Scientist: The target is a histidine kinase/HSP90-like ATPase domain-containing protein from Eubacteriales, possibly just one domain of it: MNRMSLTVPASDEWGLVVRTSLGAVGVMANLSLDVIDDLRSAVEEAFDLVTHQERLVEKVTLSCKIEDGLIHIILEAQRAPDAQACDLMDPEVAQLIIGTLVTEVKLEGDQCGIYTVKMSLPTGA

The starting nanobody, numbered sequentially along the chain, is: QVQLQESGGGLVQAGGSLRLSCAVSGIDFSRAFPYWYRQAPGKQRELVAIINYRGYALYADSAKGRFTISRDNTKNTVYLQMDNLKPEDTAVYYCNAYRGGVEYWGQGTQVTVSS

Predicted complex (target, then binder):
Amino acid sequence: MNRMSLTVPASDEWGLVVRTSLGAVGVMANLSLDVIDDLRSAVEEAFDLVTHQERLVEKVTLSCKIEDGLIHIILEAQRAPDAQACDLMDPEVAQLIIGTLVTEVKLEGDQCGIYTVKMSLPTGA
Amino acid sequence: QVQLQESGGGLVQAGGSLRLSCAVSGIDFSRAFPYWYRQAPGKQRELVAIINYRGYALYADSAKGRFTISRDNTKNTVYLQMDNLKPEDTAVYYCNAYRGGVEYWGQGTQVTVSS
């Protein structure tokens, strides 16, 4: 089964590694350059979404699998154990934005923010 | 420092048109996702339109067919063209941008549609 995962520190410089890895996966899945660019943009927004939440995020895990003509992508935040007061954020805009870049997006979160983004899109022909 | 500056609001007769503009600075606009919200008196805020960097736009049902969102990356500006305005379009219209997991809000511009 074609799958990979990697875990990086939750910082902007390591977000580059995540986006670059997805670029390589996109080439392997026969995506066009425009689709790869959209995928990298979607992952960039997802990475920023999970790292800029109210709870401190220590690490981010990217998981990908290619199955039945679809590429499945999961971005998960590992949040620090500390409790803190959180203002509720409305994820509506993030959902819409990422949804303009990939075929399907699902967000999982709580009062402090989104900690999981799941995305999918078809592989190339 | 991120700044969003709305303009183009005002008073207009029903059936008329207005074009809202929003200049955005302090973020990389070409990678940002600008959008418009509005809030009528006594109502919850509602998304009006959003546009991505390829020009793909999504509209609220109340705006479809009458409003057009567009962007000019050379001027770092997002526009909302509003045609066939109705009194129920009366609201404060907020320019917004999404970048890097953060929503940025403008101060809003009043649009009033008289019958």

All structures and effects on binding here are computed predictions, not measurements.

How would you describe the impact of the binder replacements F to K at position 33 and G to Y at position 100?

Colleague: Strongly negative, the predictions say. F33, in CDR1, rests against the target's E45, I97 and L101, while G100, in CDR3, only grazes its E45, D48 and H52. The candidate has no reliable pose. Lysine may suit that partly hydrophobic patch poorly, but either replacement could be responsible.

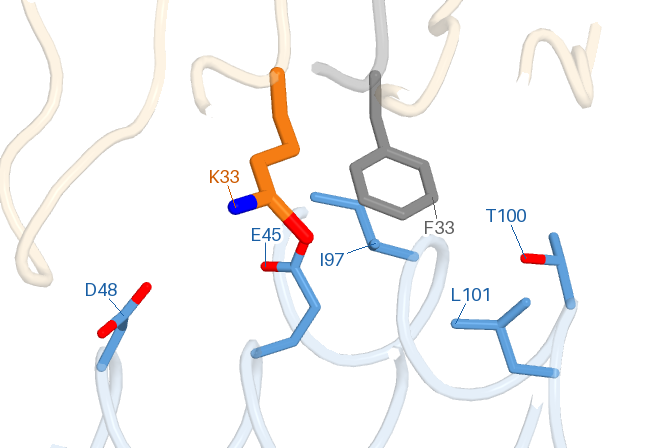
F to K at position 33, with the old side chain gray, the new one orange, and target residues E45, D48, I97, T100 and L101 blue. Here and below, any dashes link polar atoms that lie close in one sampled model; the description keeps to bonds found in a majority of the models.

Scientist: What's the likely effect of Y to F at position 35?

Colleague: Likely a loss in binding. Y35, in CDR1, lies against the target's V93. Phenylalanine keeps the ring, yet its placement is uncertain. The hydroxyl may matter, though that contact doesn't show why.

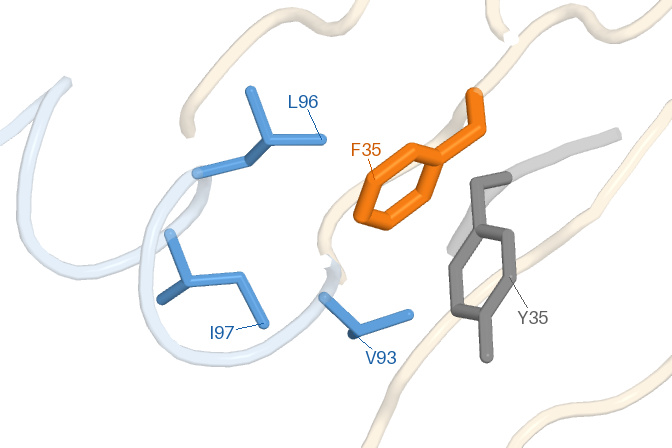
Y to F at position 35, with target V93, L96 and I97.

Scientist: Does Y to G at position 35 leave binding better or worse than the template's?

Colleague: Much worse, as modelled, with no dependable pose. Glycine removes the whole side chain that covers the target's V93, so the ring probably contributes too.

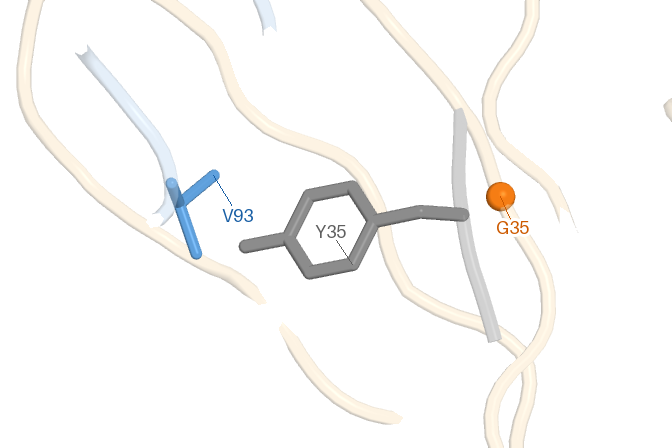
Y to G at position 35, with target V93.

Scientist: What impact does Y to N at position 53 have?

Colleague: Negligible, most likely. Y53, in CDR2, hydrogen-bonds to the target's D38 and S41 and packs against S41 and L101. Asparagine keeps only the S41 bond, so a smaller polar residue seems tolerable. The template keeps its tyrosine.

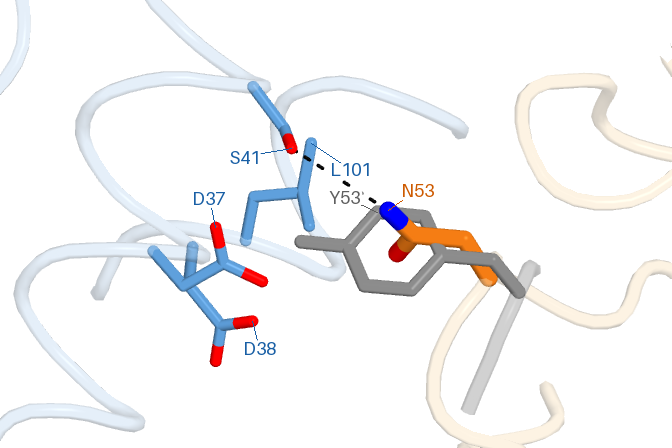
Y to N at position 53, with target D37, D38, S41 and L101.

Scientist: What should I expect from N to S at position 52 with R to N at position 99?

Colleague: A large predicted loss. N52, in CDR2, touches and hydrogen-bonds to the target's T100, and R99, in CDR3, forms a salt bridge with its E44. No convincing pose emerges. Serine has less reach and asparagine has no charge, but their effects can't be separated.

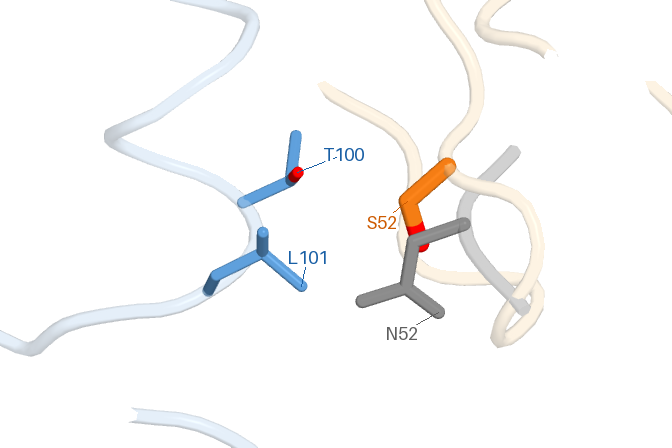
N to S at position 52, with target T100 and L101.

Scientist: Is G to V at position 101 better or worse than the template?

Colleague: Better, by prediction. The CDR3 glycine only brushes the target's E45, D48 and L49, whereas valine packs against D48, L49 and H52. Its compact hydrophobic side chain plausibly fills unused space. This candidate becomes the template.

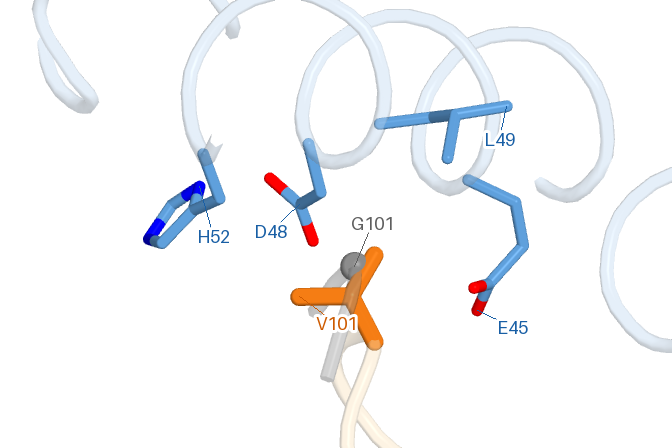
G to V at position 101, with target E45, D48, L49 and H52.

Scientist: How would you describe F to Y at position 33?

Colleague: Very negative, most likely. Phenylalanine sits against the target's E45, I97 and L101, and with tyrosine the complex can't be placed confidently. This template may not accommodate the added hydroxyl, though the contacts don't settle that.

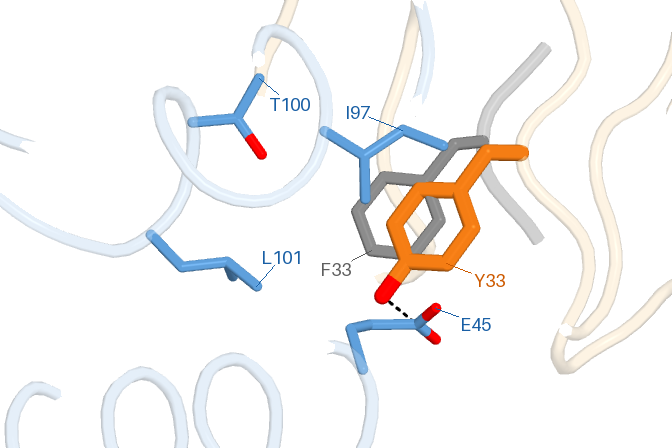
F to Y at position 33, with target E45, I97, T100 and L101.

Scientist: What's the likely effect of I to F at position 50?

Colleague: Likely a steep drop in binding. I50, in CDR2, makes a hydrophobic contact with the target's I97. Phenylalanine gives no trustworthy pose, perhaps because its rigid ring is too bulky there.

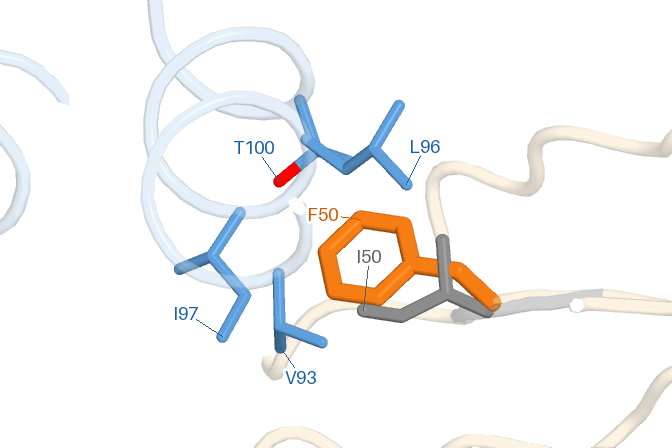
I to F at position 50, overlaid on the earlier design's pose, with target V93, L96, I97 and T100.

Scientist: How do V to Y at position 101 and E to F at position 103 compare with the template?

Colleague: Predicted binding is far worse. V101 meets the target's D48, L49 and H52, and E103, also in CDR3, meets its V93. The candidate's pose is unresolved. Two new rings may crowd the loop, but neither can be singled out.

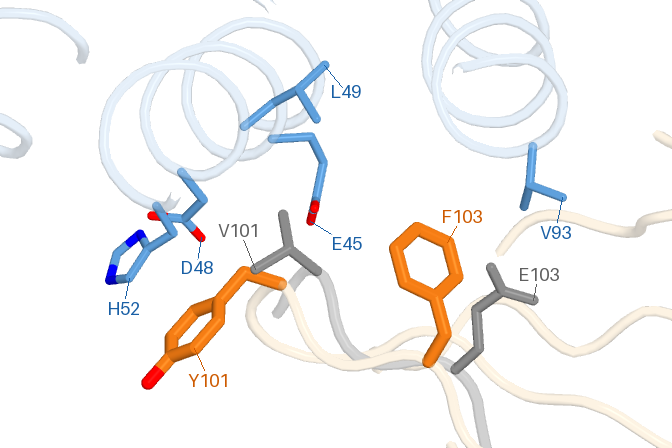
V to Y at position 101 and E to F at position 103, with target E45, D48, L49, H52 and V93.

Scientist: And the impact of Y to F at position 98?

Colleague: Sharply negative, as computed. Y98, in CDR3, covers the target's V93, A94 and I97. Phenylalanine would seem to suit those hydrophobic residues, yet no reliable pose results. The hydroxyl appears to matter for a reason the contacts don't reveal.

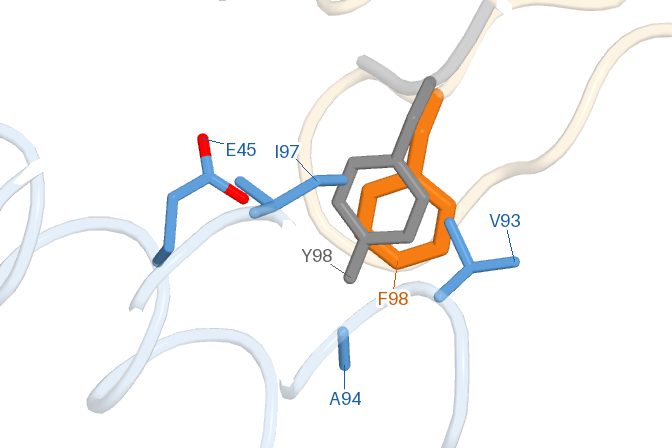
Y to F at position 98, with target E45, V93, A94 and I97.

Scientist: What do you expect from G to K at position 100?

Colleague: Likely a gain in binding. Glycine skims the target's E45 and D48, and lysine makes no stable contact. Elsewhere, the binder's R31 trades a hydrogen bond to S41 for a salt bridge with E44, and its R54 loses a salt bridge with D37. Positive charge near an acidic surface may help, or the loop may shift, but the contacts give no clear explanation. K100 joins the template.

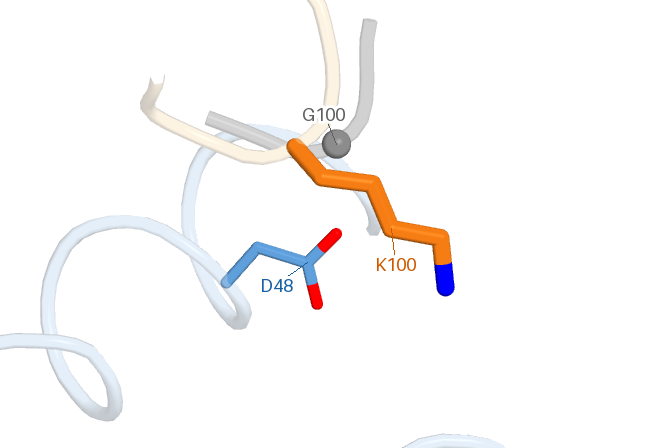
G to K at position 100, with target D48.

Scientist: Is F to Y at position 33 with Y to G at position 56 better or worse?

Colleague: Better, as modelled. In this template F33 touches the target's E45 and I97, and tyrosine reaches L101 as well. Y56, in CDR2, hardly meets the target's D38 and T100, and glycine has no lasting contact. The binder's N52 gains packing against L101, while its Y53 gains contact with D37 and a hydrogen bond to the D38 backbone, losing the one to S41.

Y33 fared badly before K100 and G56 were present, so its surroundings seem to matter. Removing Y56 may let CDR2 settle differently, but that replacement isn't tested alone. Both carry forward.

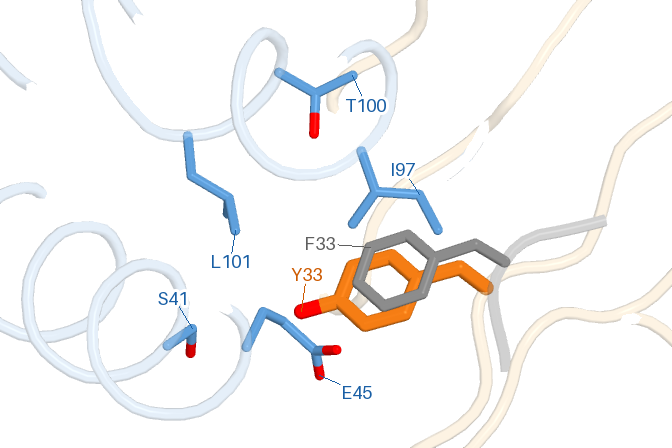
F to Y at position 33, with target S41, E45, I97, T100 and L101.

Scientist: How would you describe Y to M at position 98?

Colleague: Negative, most likely. Methionine still touches the target's V93, A94 and I97, but the binder's framework Y37 loses its hydrogen bond to E92, and its E103 leaves V93. Since phenylalanine also fares poorly, hydrophobic contact alone seems insufficient, and tyrosine may help position its neighbours.

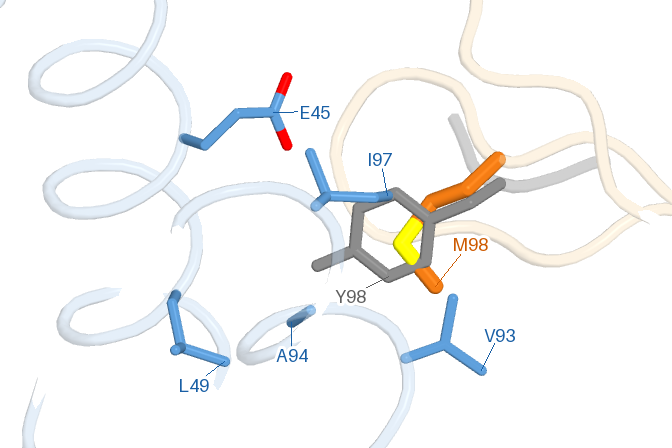
Y to M at position 98, with target E45, L49, V93, A94 and I97.

Scientist: What's the likely effect of Y to L at position 33?

Colleague: Likely a large loss. Tyrosine spans the target's E45, I97 and L101, while leucine leaves the pose in doubt. A shorter, branched side chain probably can't cover that patch as a flat ring does.

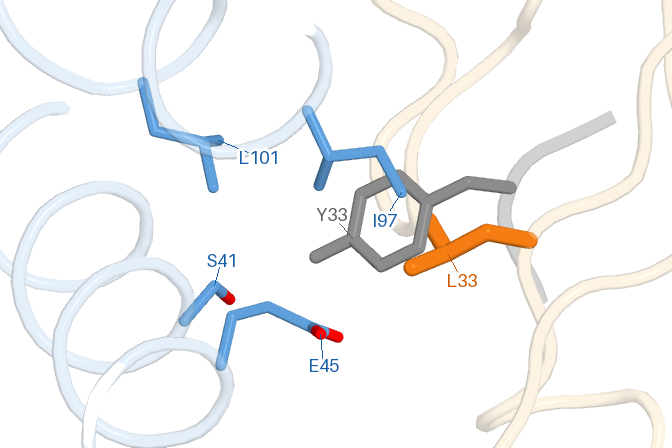
Y to L at position 33, with target S41, E45, I97 and L101.

Scientist: Does R to Q at position 54 come out better or worse?

Colleague: Worse, by prediction. R54, in CDR2, packs against the target's D34 and D38 and forms salt bridges with both. Neutral glutamine manages only a hydrogen bond to D38, and the binder's Y53 stops packing against that residue. These aspartates appear to favor a positive partner.

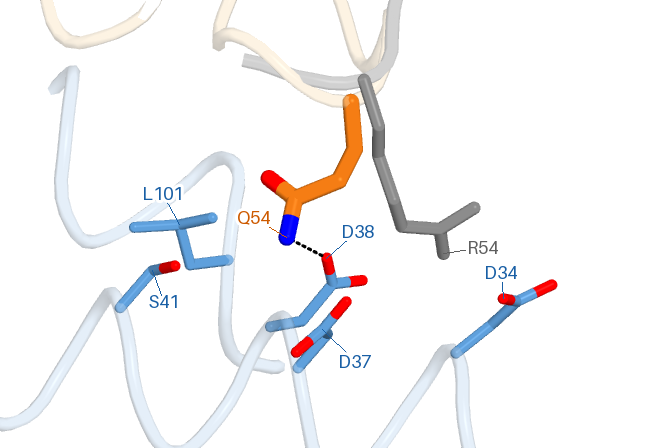
R to Q at position 54, with target D34, D37, D38, S41 and L101.

Scientist: What impact does Y to F at position 98 have together with V to A at position 101?

Colleague: A heavily negative one, most likely. Phenylalanine retains tyrosine's contacts with the target's V93, A94 and I97. Alanine only grazes the target's D48 and H52 and misses L49, all of which valine packs against. That lost packing may cost something, but F98 alone did badly in an earlier template, so the blame can't be apportioned.

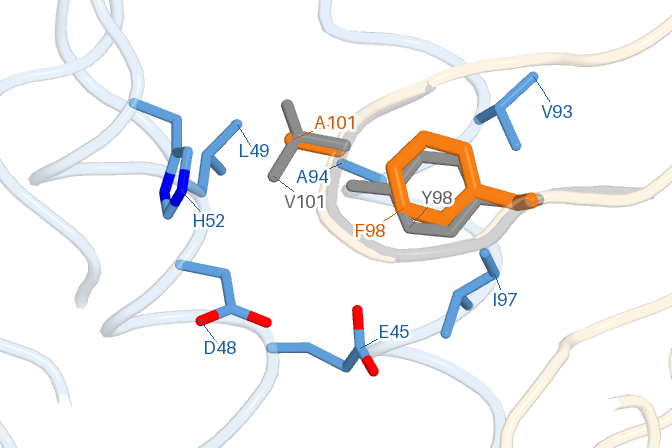
Y to F at position 98 and V to A at position 101, with target E45, D48, L49, H52, V93, A94 and I97.

Scientist: What should I expect from Y to F at position 33?

Colleague: Likely a loss in binding. Both rings contact the target's E45, I97 and L101, but with phenylalanine the binder's Y53 and R54 no longer pack against D38. The hydroxyl seems to help seat CDR2 in this template, although it was unfavorable in the earlier one.

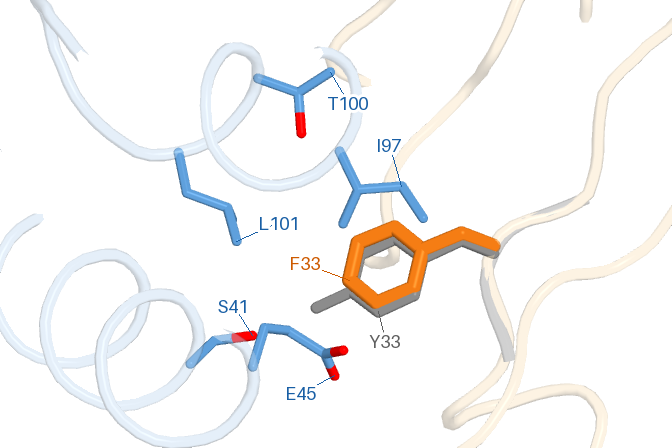
Y to F at position 33, with target S41, E45, I97, T100 and L101.

Scientist: Where does that leave the design?

Colleague: The best design carries F to Y at position 33, Y to G at position 56, G to K at position 100 and G to V at position 101. It is predicted to bind far better than the start, with a confidently modelled interface.

Its sequence is: QVQLQESGGGLVQAGGSLRLSCAVSGIDFSRAYPYWYRQAPGKQRELVAIINYRGGALYADSAKGRFTISRDNTKNTVYLQMDNLKPEDTAVYYCNAYRKVVEYWGQGTQVTVSS

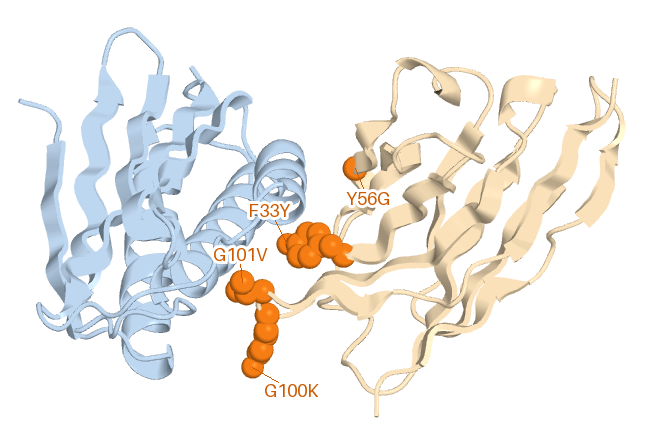
The whole final complex, with the target pale blue, the binder pale orange, and side chains that differ from the start as orange spheres.

Scientist: What does this target want from a binder?

Colleague: The predictions favor covering its hydrophobic helical surface at V93, A94, I97 and L101 with the binder's tyrosines 35 and 98, a modestly sized I50, and an aromatic ring at 33. Tyrosine is preferred at 33 only in the design that also has G56 and K100. Compact V101 suits the target's D48, L49 and H52.

Along the target's acidic helix, they favor the binder's R54 against D34 and D38, with its R31 pairing with E44. The binder's N52 and Y37 supply hydrogen bonds to the target's T100 and E92, while position 53 tolerated asparagine in the starting design.

They disfavor leucine at 33, phenylalanine at 50, neutral glutamine at 54, and replacing the tyrosine at 35 or 98, even with a residue as similar as phenylalanine.